The target is a DUF2283 domain-containing protein from Actinomycetes.

Target sequence: MTPIRVRYDADADAAYFCFADVIHPGEAVLTVPVGGVSIDGIVNLDVDAQGRLLGLEVLNARRLLRPEILPSE

Starting antibody Fv, numbered sequentially along each chain: VH: QVQLVQSGAEVRKPGASVTVSCKTSGYNFAIYNYVWVRQAPGQGLEWMGVIKRVFGRQYFAQKFKGRVTLTRDTSTSTVFMELSSLRSDDTAIYYCARESYVESGDDSSYVLEFWGQGTLVTVSS VL: DIVMTQSPLSLPVTPGEAASISCRSSQSLRFLFVPNYLDWYLQKPGQSPQLLIYLASNRATGVPHRFSGSGSGTEFTLKISRVEAEDVGVYYCMQSLIGHTFGQGTKVEIK

Co-folded model of the target and the binder:
């Protein structure tokens, strides 16, 4: 079982779920916000040139995510 | 009210570096991405790069990779753009802009809604 | 990179007349079921750019209804139904699907 790395930025209240071991600068060619949902935050999909999901960015993370998902300080 | 105020005009010689600052106010600085766009005299707009809200991740147009560095200082709500190894064709007005989230029905995107006033950088021998 | 091609590059107009600006992309700006990642900006003389239209056809806040956007895939149009003196400037389309690319700009002038 390969754990998914989760990073948290407290200043932005944003979490990032990494689906690749390394995401190089410029590798994410497309960022797609998820629209049309009634949630108090934004989910962004980072996608490579082949249409594969590289990661998820969650804004308003402490509202949208259960506390145990976020890395402890 | 959302404001982006850029530093003043700069003059440099070829081979030097320049840093342009973009100080923001009127909103929560930390939750937005910041884009830099330039415009050479008499020319069109050219997208340079973005610094993302999450850990200051940076993405650049290919032509600028290796020469541009974007940084941010949350304590002063300021974004910085440094361009190195300057050439005469880097003479341009440099704009910072803030990304804004927009929706239309079920669809969504990011747009450049708020712009700084621009900073003229002149590179001459 | 996606190339954005605008036409015409210069557009002299008489106030009160309609104007139409075309923008063509080198590949489709549609991804999955999300509509076209195409925005329009206006740069008035001596000013910073301002957003006019997003997602091909939506007016940004405060943009007069005389501005309308249309198109899909690779072909897009900005129309000004009745040009006013304050509409002079350079109009840019921009794609945001893969990276970000501006068109060359269309200069609208009163003749």

All structures here were computed, and the effect of each mutation was inferred from those predictions rather than measured.

Introducing heavy-chain R57W + light-chain I98R greatly raised the antibody's predicted affinity. The starting design could not be placed on the target with confidence, but this mutant could. Trp57, in CDR-H2, rested against the target's Tyr16, a strand residue whose ring makes a natural partner for a broad aromatic side chain. Arg98, in CDR-L3, hydrogen-bonded to the backbone of target Ala49. Since the mutations arrived together, their shares could not be separated. This mutant became the parent.

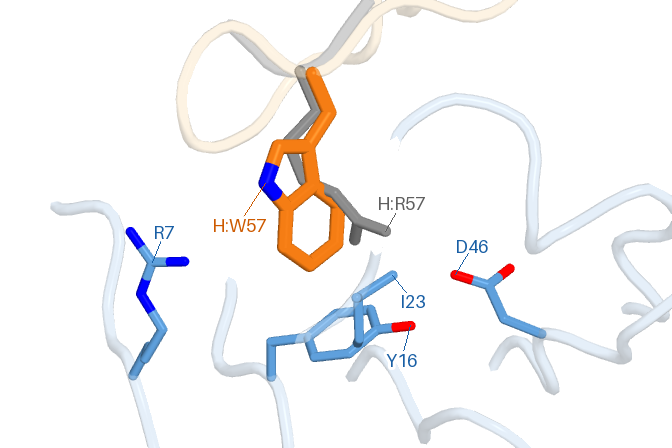
Heavy-chain R57W near target Arg7, Tyr16, Ile23 and Asp46, with the old side chain in gray, the new one in orange and target residues in blue. The close-ups each come from a single predicted structure, whose polar contacts are dashed; the text counts only contacts that most of the models share.

With heavy-chain I31K + light-chain F31L, predicted binding stayed put. In CDR-H1, lysine lay against target Ala12 as isoleucine had, presumably using the hydrocarbon part of its side chain. In CDR-L1, the smaller leucine did not keep phenylalanine's contact with target Leu30, yet the pair carried no clear cost. The parent was kept.

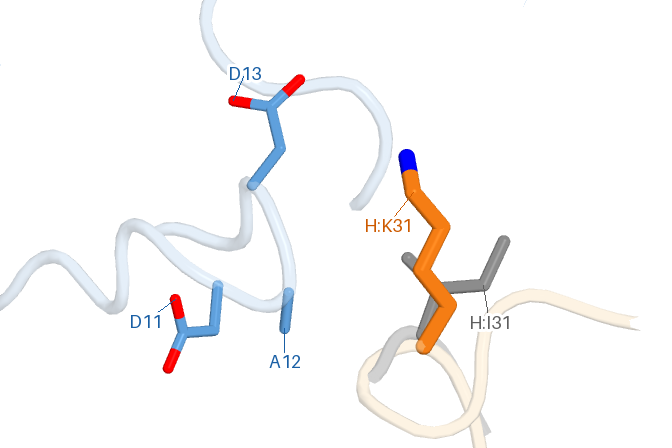
Heavy-chain I31K beside target Asp11, Ala12 and Asp13.

Heavy-chain V54T left modelled binding about where it was. Valine at this CDR-H2 position had touched target Asp9. Threonine, similar in shape but bearing a hydroxyl, instead met Tyr16 and hydrogen-bonded to Glu57. Nearby, heavy-chain Lys52 gained a hydrogen bond to target Thr31, while Phe55 lost touch with Tyr16. The gains and losses may have cancelled, and valine stayed.

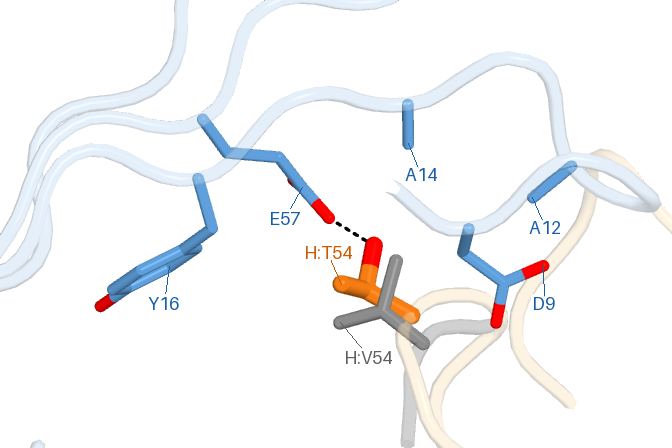
Heavy-chain V54T among target Asp9, Ala12, Ala14, Tyr16 and Glu57.

Introducing heavy-chain D106E kept the expected affinity roughly unchanged. The CDR-H3 aspartate had sat against Gly36 in a target loop, whereas the longer glutamate only grazed Gly35 and Gly36. Glycines offer an acid no side chain to pair with, which may be why its length mattered little. The mutation was not kept.

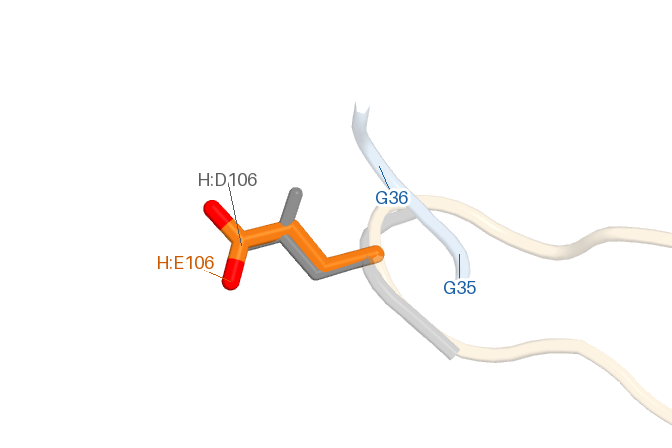
Heavy-chain D106E next to target Gly35 and Gly36.

For heavy-chain W57I + Y101N, predicted binding went down steeply. In the parent, Trp57 covered target Tyr16, and Tyr101 in CDR-H3 lay on the hydrophobic pair Pro33 and Ile42. With both rings replaced by smaller side chains, the complex could no longer be modelled reliably. Lost packing was a likely cause, though either mutation might have been responsible.

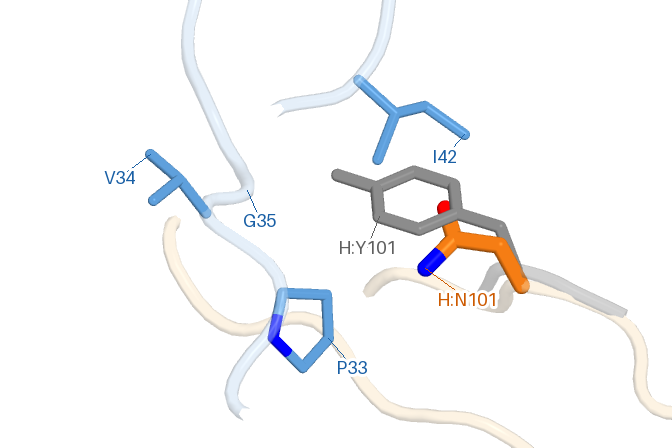
Heavy-chain Y101N with target Pro33, Val34, Gly35 and Ile42.

What heavy-chain F55T did to computed binding was weaken it greatly. The CDR-H2 phenylalanine had stretched across target Arg7, Tyr8, Asp9 and Tyr16, with a backbone hydrogen bond to Asp9. Threonine kept only the Tyr16 packing, and the backbone bond moved to Arg7. Its neighbors shifted too, with heavy-chain Arg53 leaving target Ala12 and Ala30 reaching it. A short polar side chain apparently could not cover this strand surface as the ring had.

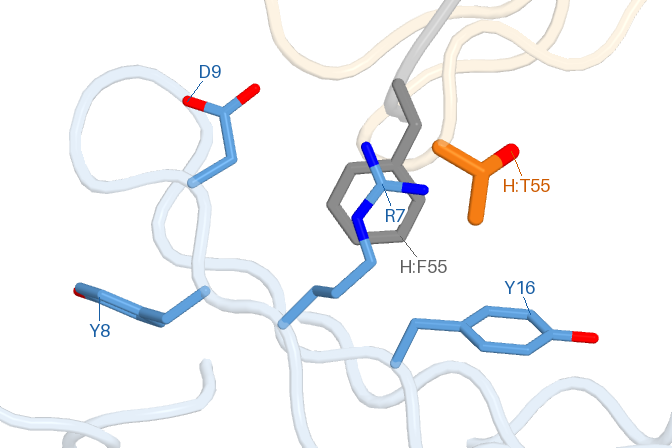
Heavy-chain F55T against target Arg7, Tyr8, Asp9 and Tyr16.

Introducing heavy-chain R53K sharply lowered the predicted affinity. Arg53, in CDR-H2, had formed a salt bridge with target Glu57 while packing against that residue, Ala12 and Leu59. Lysine preserved the charge, yet the mutant had no dependable binding pose. This suggested that the site also needed arginine's reach and its flat guanidinium group, which can pack and donate hydrogen bonds at once.

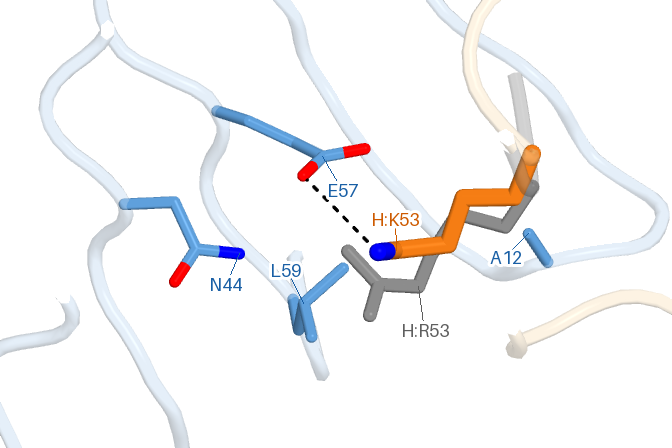
Heavy-chain R53K near target Ala12, Asn44, Glu57 and Leu59.

With heavy-chain A30V, modelled binding fell a long way. Both alanine and valine at this CDR-H1 position touched Asp11 in a target loop, but the damage appeared in CDR-H2. There, Arg53, Val54 and Phe55 lost their contacts with target Ala12, Asp9 and Tyr8, respectively, which a new hydrogen bond from heavy-chain Lys52 to target Thr31 did not make up for. The branched valine may have wedged the surfaces apart.

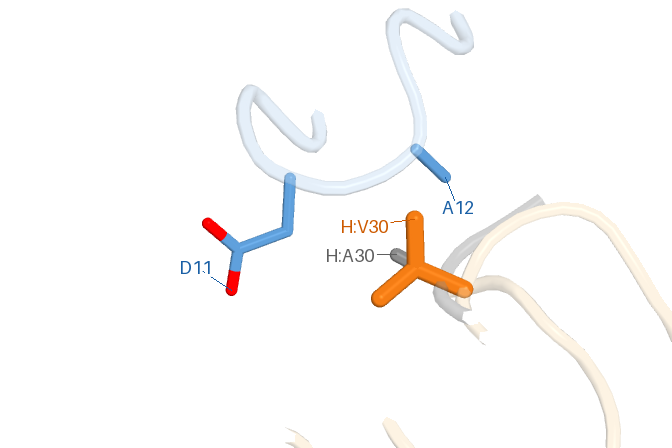
Heavy-chain A30V beside target Asp11 and Ala12.

Heavy-chain Y59S made little difference to predicted binding. The CDR-H2 tyrosine had leaned on Pro25 and Gly26 in a short target helix, and serine merely brushed Gly26. That packing seemed dispensable, a reminder that a ring can touch the target without contributing much. The parent remained as it was.

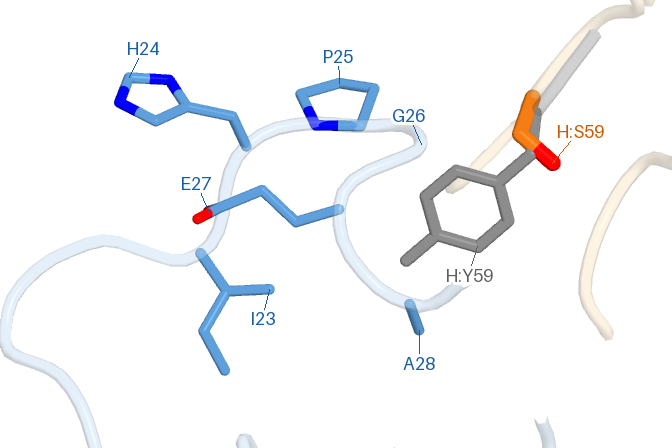
Heavy-chain Y59S alongside the target stretch from Ile23 to Ala28.

Introducing heavy-chain W57H greatly reduced the expected affinity. Tryptophan had packed against target Tyr16, and with histidine in its place no trustworthy pose emerged. This single mutation showed how much the parent depended on Trp57. Histidine is aromatic but smaller and more polar, so taken with the earlier isoleucine mutant, the result pointed to a need for a large, mostly hydrophobic ring system.

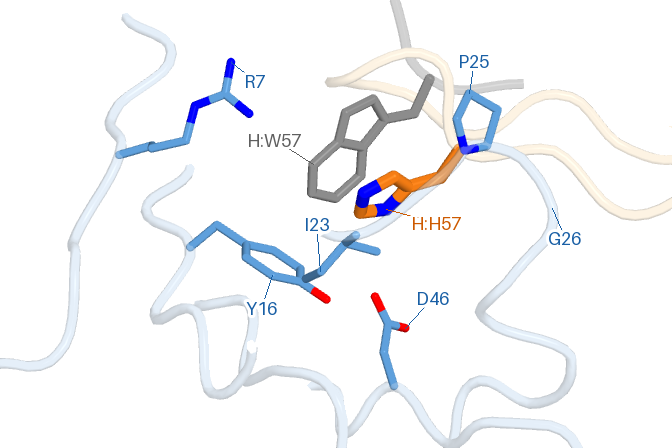
Heavy-chain W57H near target Arg7, Tyr16, Ile23, Pro25, Gly26 and Asp46.

For heavy-chain A30V + light-chain L97W, predicted binding dropped heavily. Valine still met target Asp11, and heavy-chain Arg53 and Val54 again lost Ala12 and Asp9. In CDR-L3, tryptophan only skimmed target Val29 and Leu30, whereas leucine had packed on Leu30. Light-chain Phe31 lost Leu30 as well. Because A30V was so costly alone, the tryptophan's own effect was unclear, beyond its failure to rescue the mutant.

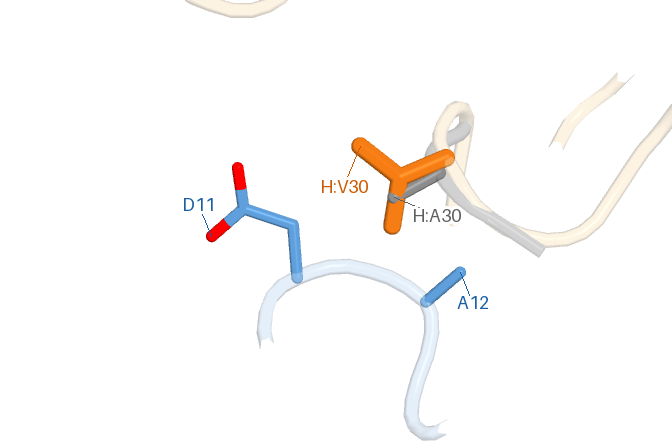
Heavy-chain A30V, from the double mutant, with target Asp11 and Ala12.

What light-chain L97G did to modelled binding was strengthen it. Glycine gave up most of leucine's contact with target Leu30, but light-chain Leu32, in CDR-L1, now settled against target Gly51. Removing the side chain may have let the light chain sit more comfortably, or given CDR-L3 useful backbone freedom. This mutant became the new parent.

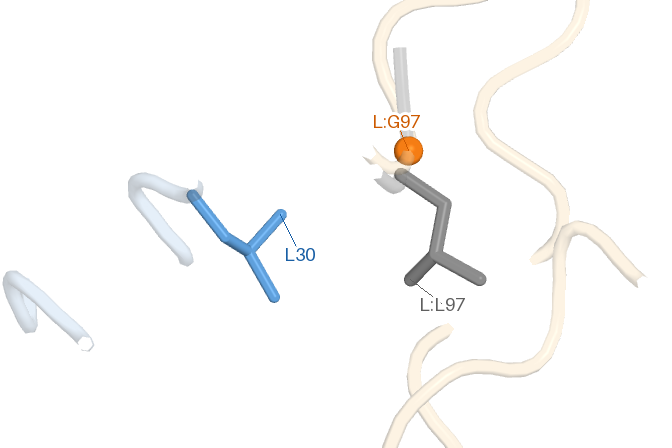
Light-chain L97G next to target Leu30.

Introducing heavy-chain I31V left the predicted affinity much the same. Valine, one carbon shorter, touched target Ala12 just as isoleucine did. Along with the earlier lysine mutant, this suggested that the position was far more forgiving than neighboring Ala30. Isoleucine was retained.

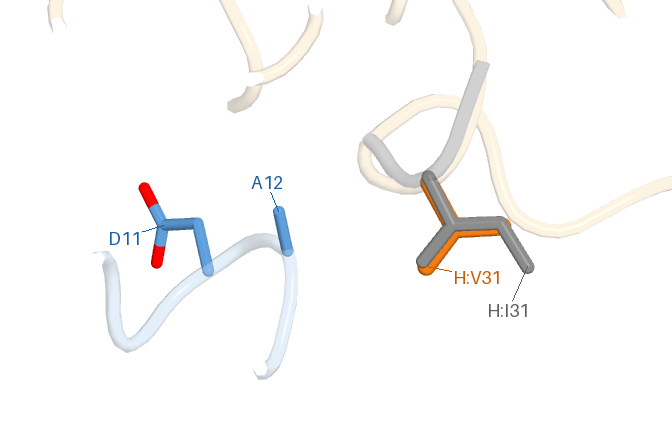
Heavy-chain I31V beside target Asp11 and Ala12.

With heavy-chain F55L + light-chain V34I, computed binding went down sharply. Leucine held on to target Arg7 and Asp9, including the backbone hydrogen bond, but lost Tyr8 and Tyr16. In CDR-L1, isoleucine packed against target Leu30, which valine had scarcely reached. Heavy-chain Arg72 gained a salt bridge to target Asp9, while Val54 lost Asp9 and Asp106 lost its packing and backbone bond with Gly36. The missing ring was the likelier culprit, given F55T, although this pair could not prove it.

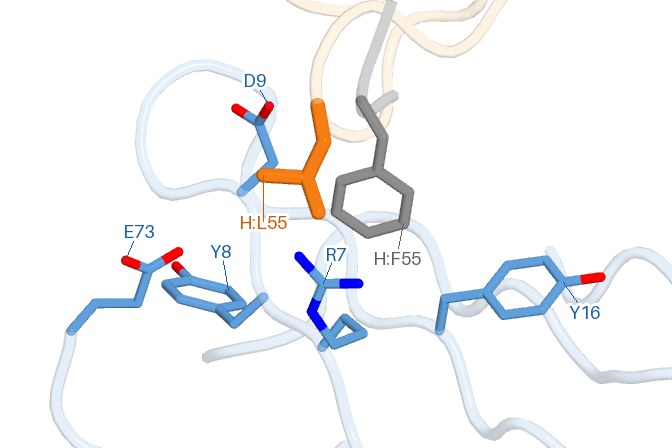
Heavy-chain F55L with target Arg7, Tyr8, Asp9, Tyr16 and Glu73.

Heavy-chain R53Q + light-chain S96D greatly weakened predicted binding. Neutral glutamine lost arginine's salt bridge and packing, and only glanced off target Asp9 and Ala12. Heavy-chain Lys52 took over the bridge to Glu57, but Ala30, Ile31 and Val54 came away from target Asp11, Ala12 and Asp9. Position 96 in CDR-L3 hardly touched target Leu30 as either serine or aspartate. The losses thus clustered around the missing arginine, though the aspartate may also have contributed.

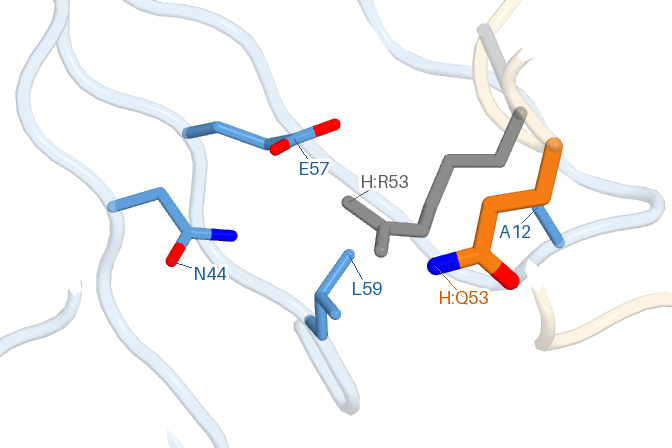
Heavy-chain R53Q near target Ala12, Asn44, Glu57 and Leu59.

Introducing light-chain G99Y raised the predicted affinity. The CDR-L3 glycine had offered only a backbone-to-backbone hydrogen bond with target Val29. Tyrosine kept that bond, laid its ring on Val29 and hydrogen-bonded to the backbone of Gly26. Light-chain Arg98 also reached Val29, and heavy-chain Trp57 extended onto target Ile23 and Pro25. Filling this space apparently outweighed some loosening in CDR-H3, where Asp106 lost packing on target Gly36 and Ser108 lost a hydrogen bond to the Pro33 backbone. The mutant was carried forward as the parent.

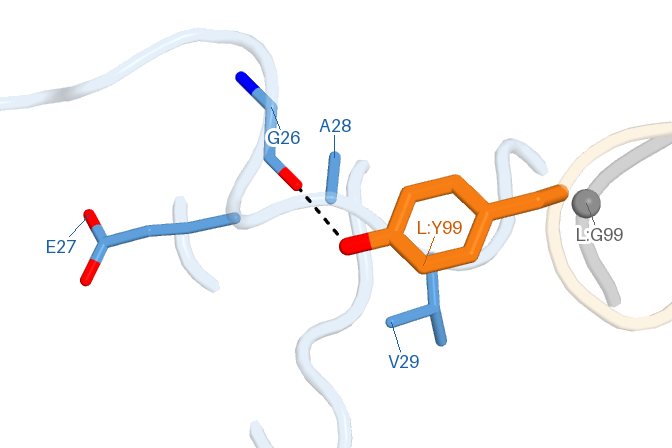
Light-chain G99Y alongside target Gly26, Glu27, Ala28 and Val29.

For heavy-chain F55M + D106N, modelled binding went down. Methionine preserved the backbone hydrogen bond to target Asp9 but none of phenylalanine's packing, and asparagine lost the faint contact that aspartate had with Gly35 and Gly36. Heavy-chain Trp57 also withdrew from target Ile23 and Pro25. The decline was milder than in the other Phe55 mutants and again fitted a need for the ring, though D106N was not tested alone. The parent was kept.

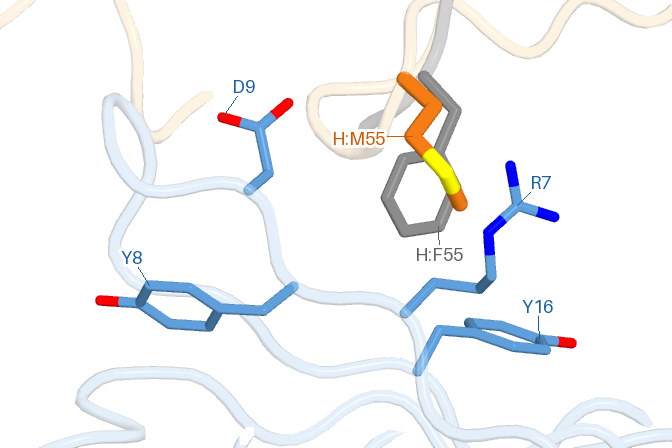
Heavy-chain F55M against target Arg7, Tyr8, Asp9 and Tyr16.

Heavy-chain R53Y + light-chain G97K weakened predicted binding by a wide margin. Tyrosine still packed on target Glu57 and Leu59, but it lost Ala12 and traded the salt bridge for a neutral hydrogen bond. Lysine, like glycine, made only fleeting contact with target Leu30. Heavy-chain Lys52 gained a salt bridge to target Asp46, while Ala30, Val54 and Trp57 lost Asp11, Asp9 and Pro25. Losing the arginine, restoring bulk at light-chain position 97, or both could have explained the drop.

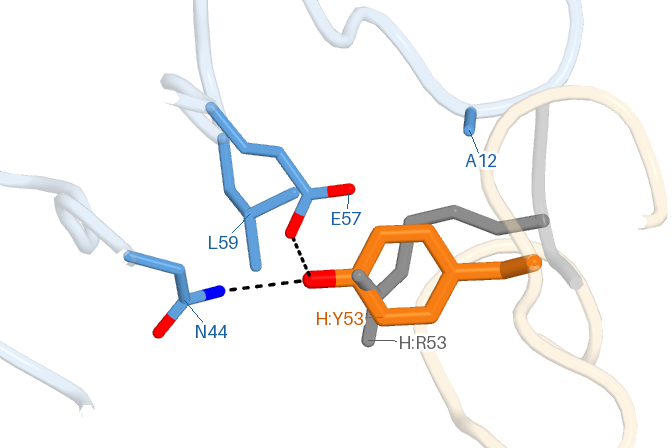
Heavy-chain R53Y near target Ala12, Asn44, Glu57 and Leu59.

The best design overall carried heavy-chain R57W and light-chain L97G + I98R + G99Y. It had a confidently modelled interface and was predicted to bind far better than the starting antibody.

Final sequence: VH: QVQLVQSGAEVRKPGASVTVSCKTSGYNFAIYNYVWVRQAPGQGLEWMGVIKRVFGWQYFAQKFKGRVTLTRDTSTSTVFMELSSLRSDDTAIYYCARESYVESGDDSSYVLEFWGQGTLVTVSS VL: DIVMTQSPLSLPVTPGEAASISCRSSQSLRFLFVPNYLDWYLQKPGQSPQLLIYLASNRATGVPHRFSGSGSGTEFTLKISRVEAEDVGVYYCMQSGRYHTFGQGTKVEIK

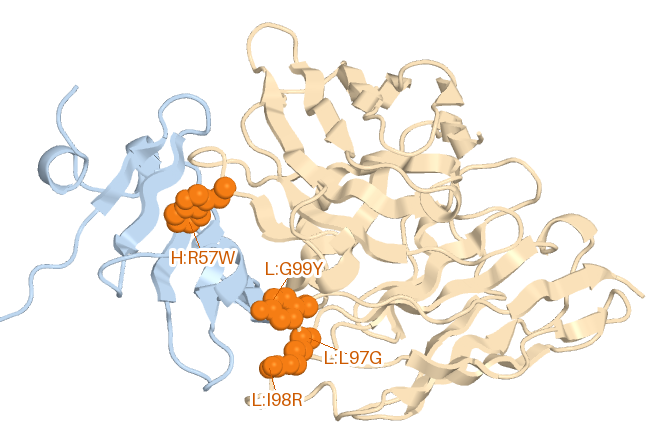
The whole final complex, with the target in pale blue, the antibody in pale orange and side chains that differ from the start as orange spheres.

Against this target, the predictions favored a binder anchored by CDR-H2. Heavy-chain position 53 wanted arginine, bridging to target Glu57 and packing against Ala12 and Leu59. Position 55 wanted phenylalanine across Arg7, Tyr8, Asp9 and Tyr16, and position 57 wanted tryptophan over Tyr16, Ile23 and Pro25. In CDR-H3, Tyr101, Ser108 and Tyr110 gathered around target Pro33, with the tyrosines also reaching Ile42 and Asn44, although none of these was tested alone.

On the light chain, the predictions favored glycine at 97 and tyrosine at 99, where a side chain could both cover target Val29 and hydrogen-bond to the Gly26 backbone. Arg98 ended up against Val29 too, but its own contribution was never isolated.

The changes to avoid were added bulk at heavy-chain position 30, smaller or nonaromatic side chains at 55 and 57, and replacement of Arg53, even by lysine. Heavy-chain positions 31, 54, 59 and 106 each accepted a substitution with little predicted effect, making them the likeliest places to have room for variation.